# Reading a minibinder's interface with a NifU domain

A lone phenylalanine is the only aromatic residue in a largely helical site on our target, the NifU N-terminal domain-containing protein of the NIF FeS cluster assembly system, from an unclassified Candidatus Hydrogenedentes. Every structure and every effect on binding here comes from computation, not experiment.

Target sequence: MNYGSGVEKWVSKAHARKELDRVDGCFEGVNPVCGDSLRFEVKITEGRITGLRWKGYGCPPTLAAAEIITTLAEEKKITELSDITFERIFSELPNLPETSRHAVELALEVFQKAIGNILEGRHCAVTKNLGKLQ

Starting minibinder, 74 residues: SSWLFKGIMRMVERIEKSKESAMEKLKKILEIVRDFKFDKEEKKIMKERLDRMYANANDDEKKLVDEMFEILNQ

Computed backbone of the complex, before any changes:
């Protein structure tokens, strides 16, 4: 399926990142219709994102959006993230099909909720092999 | 308003409830006001909160609160 040149570009840039030594906020989201899943994990040092990592199973637009978000957000102050919006991510994905917009919405929502957990002082759960959930 | 604003205000609330001195709390809140870009509605909400901080502040603390008002009034 052709998702456009932007998706191809960003999927080709996507790469595994080292497990964070500390996770200050995280969130995992699942699209209940298609079963796509995405998790963001965030480390904050002195108000700045010093670790940002995602893991996902899903269609190429979800993975592309996750990589775009990571590139825009890493090394930023947590207070500077307001411009990471659907429109900003979408601008990196020319000719994205209408049926694929929900994948971008999922990626953005998961990221926003991971950041929101940090700002609101909530902790996250991690899987057994990446951390023990309680 | 931005998707961050509710989280930012929760962080301000946690600072206000912390065990630090009033001056240390205000310094941390000032950094947030310097760094975060408030829209028109968000400025109104933050100014209402600053009014309460000002009412309870000593002279040195009032200087920090005044600086926050100046930033928000730009």
């Amino acid at each position: 399926m052709n998702y456009g040149s932007g998706v191809e570009k960003w999927v080709s840039k996507a790469h595994a990142r080292k497990e964070l030594d500390r996770v200050d906020g995280c969130f995992e989201g699942v699209n209940p219709v298609c079963g796509d899943s995405l998790r963001f994990e965030v480390k904050i040092t002195e108000g700045r994102i010093t670790g940002l990592r995602w893991k996902g199973y899903g269609c190429p637009p979800t993975l592309a959006a996750a990589e775009i978000i990571t590139t825009l957000a890493e090394e930023k102050k947590i207070t500077e993230l307001s411009d990471i919006t659907f429109e900003r991510i979408f601008s990196e994905l020319p000719n994205l099909p209408e049926t694929s917009r929900h994948a971008v919405e999922l990626a953005l929502e998961v990221f926003q909720k991971a950041i929101g957990n940090i700002l609101e002082g909530r902790h996250c759960a991690v899987t057994k092999n990446l951390g023990k959930l309680q | 308003s931005s998707w961050l604003f509710k989280g930012i205000m929760r962080m301000v609330e946690r600072i206000e409830k912390s065990k630090e001195s009033a001056m240390e709390k205000l310094k941390k809140i000032l950094e947030i006001v310097r760094d975060f870009k408030f829209d028109k509605e968000e400025k109104k909400i933050m100014k209402e909160r600053l009014d309460r901080m000002y009412a309870n502040a000593n002279d040195d603390e009032k200087k920090l609160v005044d600086e926050m008002f100046e930033i928000l009034n730009q």

That phenylalanine is the target's Phe111. The binder's Trp3 rests against it and against target Leu81, Gln112 and Ile115, while hydrogen bonding to the backbone of Ile84. All substitutions are in the binder, and residues numbered above 74 belong to the target. Each mutant is built on and compared with the parent, the best design so far.

## 1. Leu4Gln/Met11Tyr/Arg14Tyr

Would Leu4Gln/Met11Tyr/Arg14Tyr be a step backward for this binder?

Prediction: yes, binding worsens sharply.

In the parent's first helix, Leu4 lies against target Leu81 and Ser82, Met11 meets Leu119, and Arg14 hydrogen bonds to the Leu119 backbone. The mutant has no reliable bound structure. A polar glutamine and two stiff rings may disrupt this face, but we cannot apportion blame.

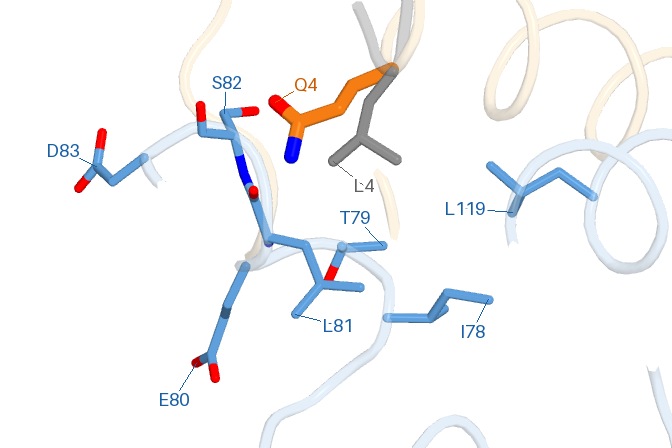
Leu4Gln, overlaid on the parent's pose near target Leu81 and Ser82, with the old side chain gray, the new one orange and target residues blue. These views use one predicted model apiece and draw its polar contacts as dashes; the discussion ignores those that don't recur across predictions.

## 2. Leu4Phe/Arg10Asn/Arg14Met

Does the Leu4Phe/Arg10Asn/Arg14Met mutant lose affinity for the target?

Prediction: yes, much affinity is lost.

Again no dependable pose emerges. Phenylalanine keeps position 4 hydrophobic but may be too bulky beside target Leu81. The mutant also gives up Arg10, which touches Glu120, and Arg14, whose side-chain hydrogen bond methionine cannot supply.

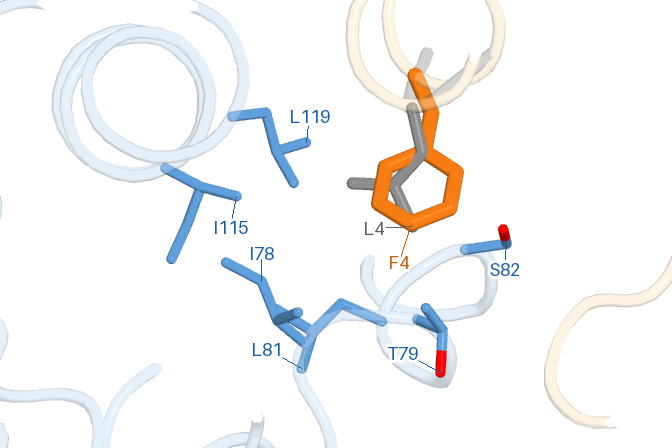
Leu4Phe, overlaid on the parent's pose beside target Leu81 and Ser82.

## 3. Asp35Leu

Would we anticipate Asp35Leu to bind less well than the parent?

Prediction: yes, far weaker binding is anticipated.

Asp35, in the binder's second helix, forms a salt bridge with target Lys77. Leucine has no charge to offer, and the mutant cannot be placed with confidence. This pose presumably depends on the ion pair.

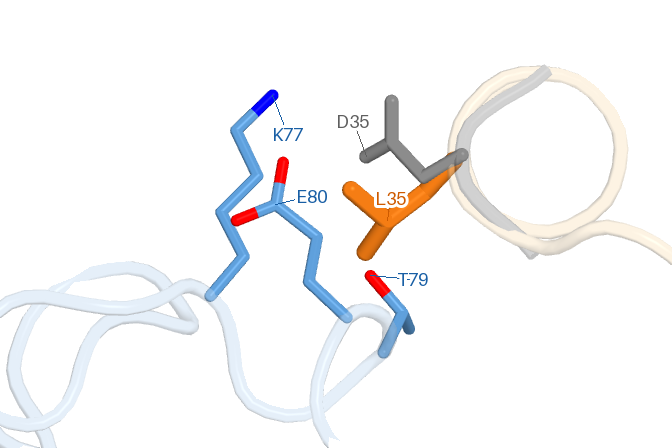
Asp35Leu, overlaid on the parent's pose near target Lys77 and Thr79.

## 4. Gly7Glu/Met11Ala/Phe36Met

Is a colleague right to think that Gly7Glu/Met11Ala/Phe36Met binds more poorly than the parent?

Prediction: no, it binds far more strongly.

The binder shifts on the target. Gly7 only grazed Leu119, whereas Glu7 lies against Gly116. Ala11 touches Glu120 as well as Leu119, and loop residue 36 moves from Thr79 to Ile78 and Leu119. Trp3 adds a hydrogen bond to the Leu81 backbone, while Arg14 loses its bond to Leu119.

Perhaps the small alanine and flexible methionine let the helices settle closer, though no substitution can take sole credit. This mutant becomes the parent.

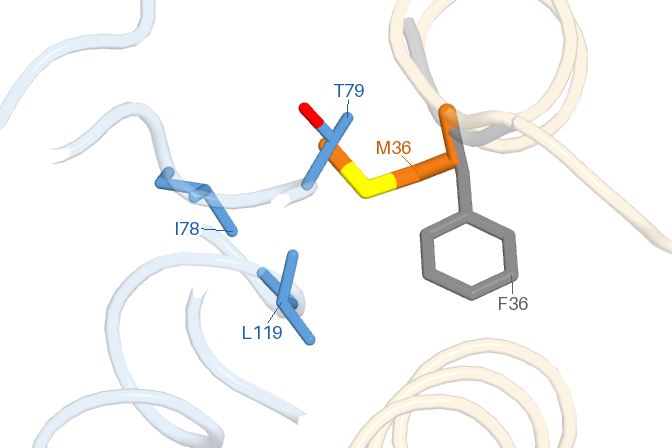
Phe36Met near target Ile78, Thr79 and Leu119, with the old binder overlaid on the new pose.

## 5. Ala11Ser

Would Ala11Ser set this binder back?

Prediction: yes, binding becomes much worse.

Serine keeps alanine's contacts with target Leu119 and Glu120 and even adds a hydrogen bond to the Gly116 backbone. That bond may not repay the cost of stripping water from a hydroxyl, and serine also favors a helix less than alanine does.

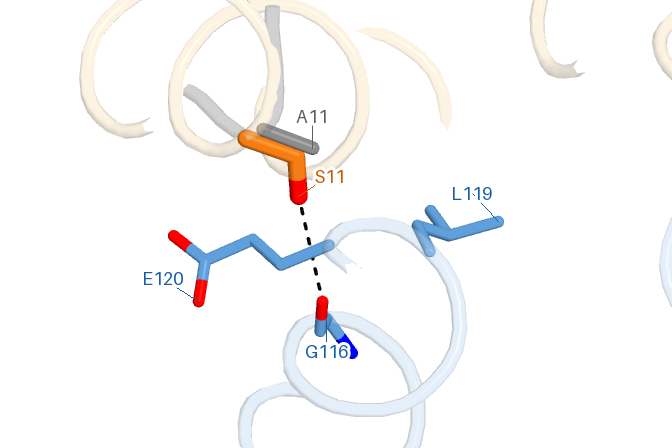
Ala11Ser beside target Gly116, Leu119 and Glu120.

## 6. Asp35Leu

Does Asp35Leu, made in the present parent, cost affinity?

Prediction: no, affinity is gained.

Since the shift, Asp35 has no salt bridge and merely brushes target Thr79. Leucine reaches Ile78, and the binder's Ile32 now meets Leu119, although Leu4 leaves Ile78. Unlike in mutant 3, there is no ion pair to lose, which likely lets the hydrophobic contact pay off. Leu35 is carried forward.

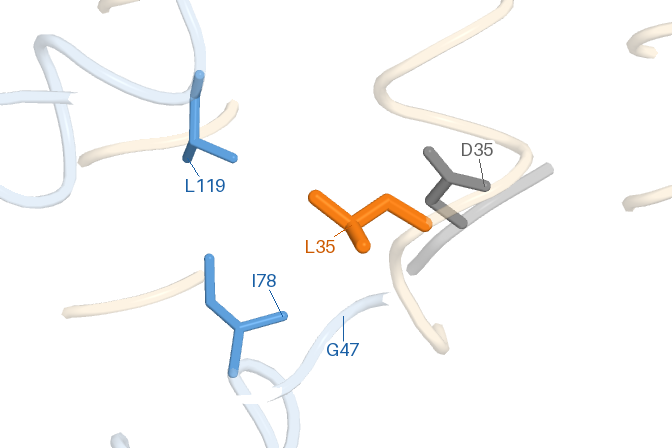
Asp35Leu near target Ile78 and Leu119.

## 7. Leu4Val/Ala11Ile

Should we expect Leu4Val/Ala11Ile to bind less well than the parent?

Prediction: yes, we should expect much weaker binding.

No trustworthy complex results. Valine may be too short to match Leu4's contacts with target Thr79 and Ser82, while isoleucine may crowd Leu119 and Glu120. Both also branch next to the backbone, which suits a helix less well.

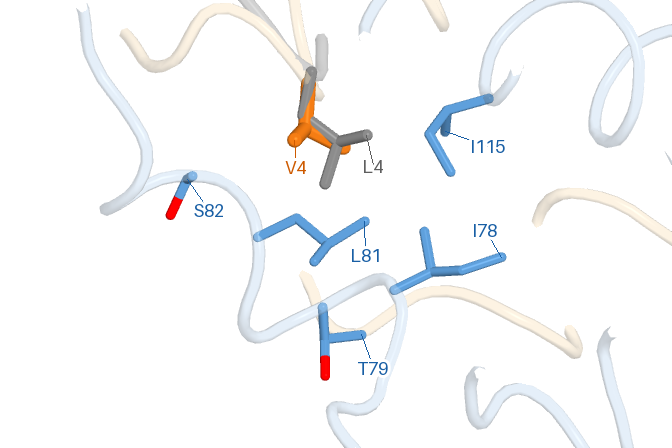
Leu4Val near target Thr79, Leu81 and Ser82.

## 8. Asn58Ser

My colleague thinks Asn58Ser binds more poorly than the parent; do you agree?

Prediction: no, binding is comparable.

Position 58 lies in a binder loop, and neither residue makes lasting contact with the target. Exchanging small polar side chains there seems to matter little, and the parent stays.

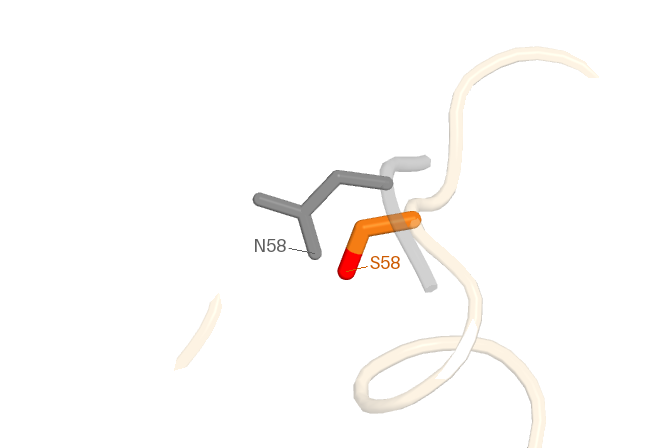
Asn58Ser, with no target residue close enough to draw.

## 9. Trp3Leu/Glu7Gln/Leu35Val

Would Trp3Leu/Glu7Gln/Leu35Val be a step backward?

Prediction: yes, a long step backward.

The mutant finds no convincing pose. Leucine can neither cover the target surface from Leu81 to Phe111 and Ile115 as Trp3 does, nor donate a side-chain hydrogen bond. That is the likeliest cause, but Glu7, against Gln112 and Gly116, and Leu35, against Ile78, change too.

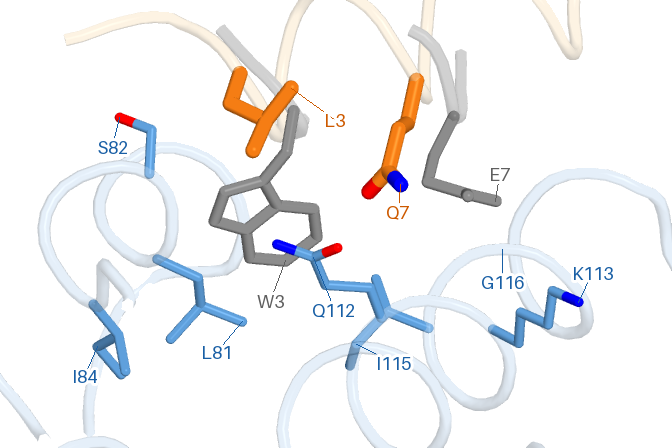
Trp3Leu and Glu7Gln near target Leu81, Ile84, Gln112, Ile115 and Gly116.

## 10. Met36Phe

Does the Met36Phe mutant lose affinity?

Prediction: yes, it loses a great deal.

Methionine touches target Ile78 and Thr79 here. Phenylalanine touches both and Leu119 too, but the binder's Lys37 loses Thr79. A rigid ring probably fits this pose less well than a flexible chain, and the reversal suggests that Met36 contributed to the gain in mutant 4.

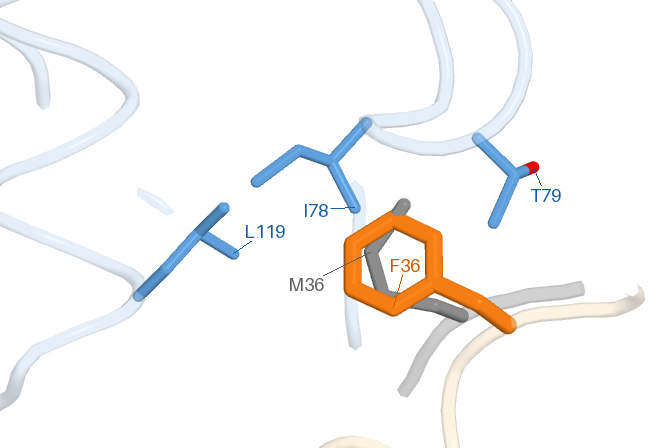
Met36Phe among target Ile78, Thr79 and Leu119.

## 11. Ile8Val/Ala11Ile/Ile15Val

Would one anticipate weaker binding from Ile8Val/Ala11Ile/Ile15Val?

Prediction: yes, much weaker binding is anticipated.

Val8 hardly reaches target Leu119, and Val15 loses Glu120. Ile11 adds a contact with Gly116, yet Glu7 leaves Gln112 and Ile32 leaves Leu119. The larger residue at 11 may act as a wedge just as its neighbors shorten.

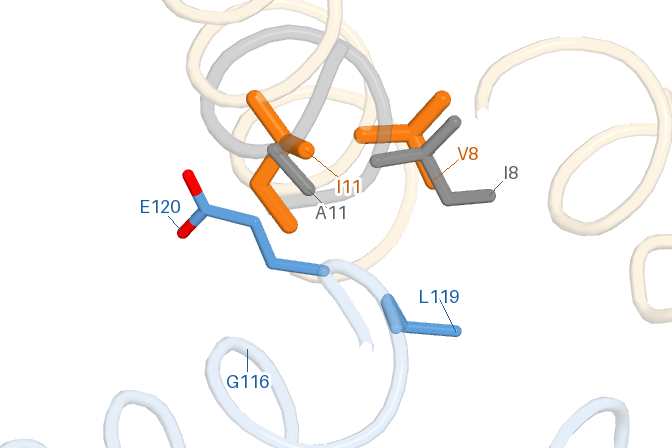
Ala11Ile and Ile8Val beside target Gly116, Leu119 and Glu120.

## 12. Ile8Tyr/Lys37Ser

Is it true, as my colleague thinks, that Ile8Tyr/Lys37Ser binds more poorly than the parent?

Prediction: yes, your colleague is right, and by a wide margin.

Despite its size, Tyr8 only skims target Leu119, where Ile8 sat firmly. Ser37 keeps lysine's contact with Thr79, but Leu4 and Met36 both lose that residue, and Ile15 loses Glu120. The ring may disturb the surrounding packing, though we cannot separate its effect from serine's.

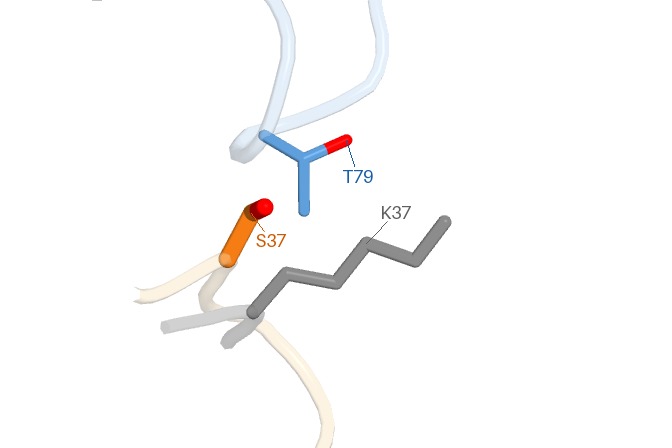
Lys37Ser beside target Thr79.

## 13. Glu7Gln/Arg14His/Ile15Lys

Would Glu7Gln/Arg14His/Ile15Lys move this binder backward?

Prediction: yes, binding worsens greatly.

In the parent, Arg14 forms a salt bridge with target Glu120, despite the nearby positive charge of Arg122. The shorter, mostly neutral histidine touches Glu120 without that bridge. Gln7 loses Gln112, while Ile32 and Leu35 lose their hydrophobic partners. Lys15 gains a hydrogen bond to the Glu120 backbone, apparently too little to compensate.

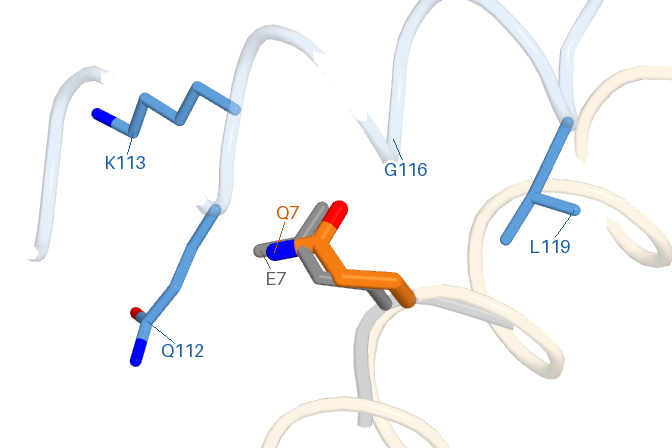
Glu7Gln near target Gln112, Lys113 and Gly116.

## 14. Glu7Ile/Ala11Ile

Does the Glu7Ile/Ala11Ile mutant give up affinity?

Prediction: yes, the loss is large.

Ile7 keeps target Gly116 but loses Gln112, and Ile11 touches the same residues as alanine. Leu4 slides from Thr79 and Ser82 to Ile78, while Arg14 gains a hydrogen bond to the Glu120 backbone. Two branched side chains may push the helix out of position. Ile11 recurs in mutants that fare badly, though never alone.

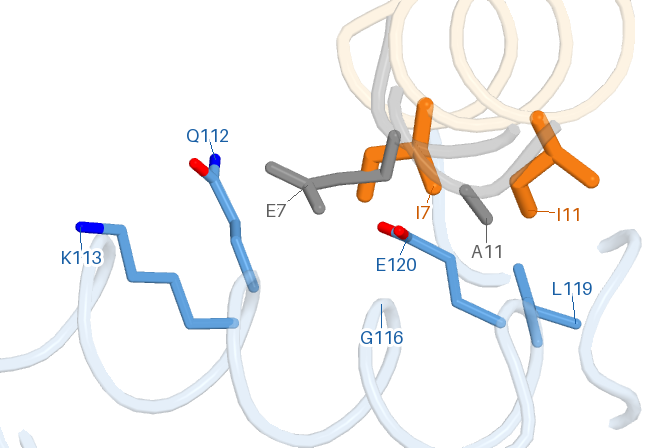
Glu7Ile and Ala11Ile near target Gln112, Gly116, Leu119 and Glu120.

## 15. Lys17Asn

Would we expect Lys17Asn to bind less well than the parent?

Prediction: no, comparable binding is expected.

Position 17 is on the binder's first helix, but neither side chain engages the target steadily. Its charge appears dispensable, and the parent is retained.

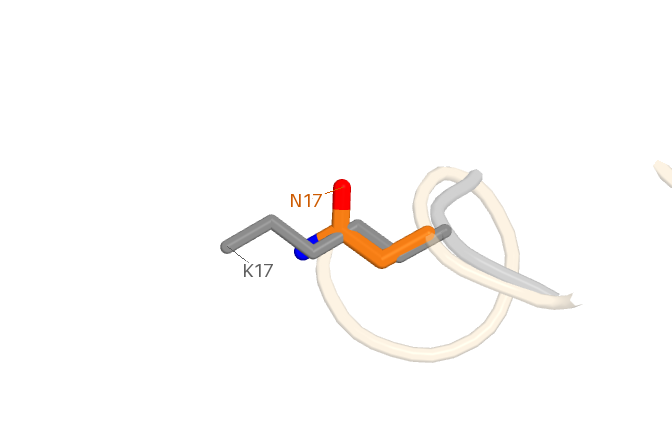
Lys17Asn, with no target residue near enough to show.

## 16. Glu20Leu/Glu31Lys

A colleague suspects that Glu20Leu/Glu31Lys binds more poorly than the parent; what is your opinion?

Prediction: no, it binds more strongly.

Neither position 20, in a loop, nor position 31, in the second helix, holds a target contact before or after. The binder's Lys28, however, gains a hydrogen bond to the backbone of target Glu120. Removing a negative charge one turn away may free Lys28, but the contacts do not establish the cause. Both substitutions are kept.

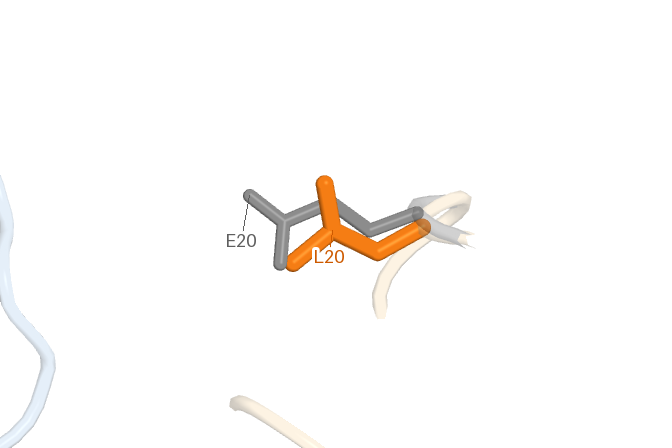
Glu20Leu, with no target residue within drawing range.

## 17. Ile8Val/Lys28Arg/Gln74Asn

Would Ile8Val/Lys28Arg/Gln74Asn be a step backward?

Prediction: no, more like standing still.

Arg28 preserves the hydrogen bond to the target's Glu120 backbone, and terminal residue 74 stays clear of the interface. Val8 loosens its hold on Leu119, and Met36 loses Thr79 and Leu119, with little net effect. This suggests that Val8 alone does not explain mutant 11. The parent stands.

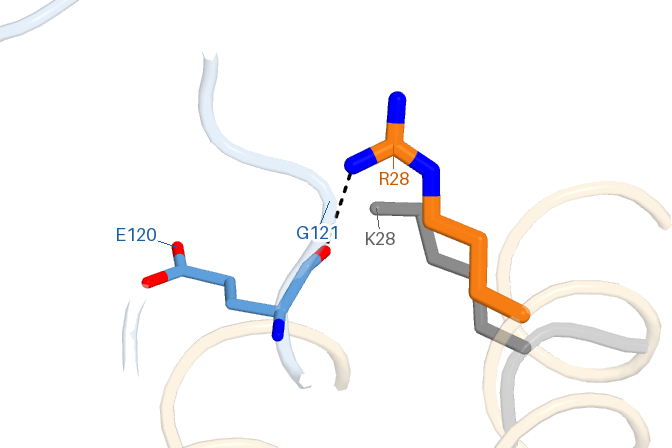
Lys28Arg near target Glu120 and Gly121.

## What this target wants

The best design is mutant 16, carrying Gly7Glu/Met11Ala/Glu20Leu/Glu31Lys/Asp35Leu/Phe36Met. It has a confidently modelled interface and is predicted to bind far better than the start.

Final sequence: SSWLFKEIMRAVERIEKSKLSAMEKLKKILKIVRLMKFDKEEKKIMKERLDRMYANANDDEKKLVDEMFEILNQ

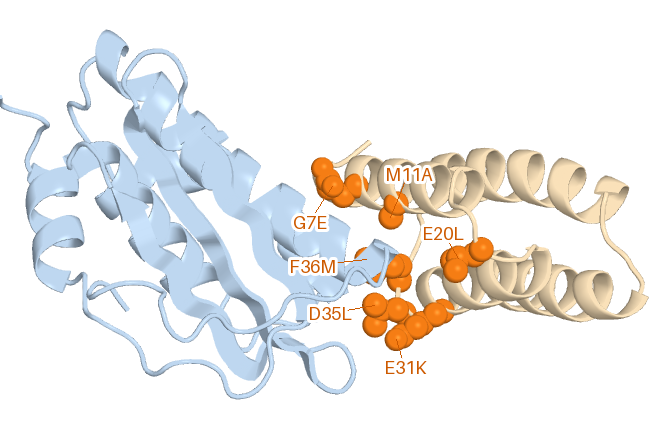
The final complex, with the target pale blue, the binder pale orange and side chains that differ from the start as orange spheres.

The predictions favor a tryptophan at binder position 3, set against target Phe111 and Ile115 and bonded to the Ile84 backbone. They favor Leu4 against Thr79 and Ser82, and Glu7 against Gln112 and Gly116, although none of these three positions is tested alone.

Around target Ile78 and Leu119, they favor aliphatic or flexible hydrophobic side chains: Ile8, Ile32, Leu35 and Met36, with a small, nonpolar alanine at 11. At target Glu120, they favor Ile15 for packing, Arg14 for a salt bridge, and lysine or arginine at 28 for a backbone hydrogen bond.

They argue against serine at 11 and phenylalanine at 36 and, less directly, against bulk at 11, tyrosine at 8 or a smaller residue at 3. Position 35 depends on the pose: aspartate is favored while it pairs with target Lys77, and leucine once it can reach Ile78.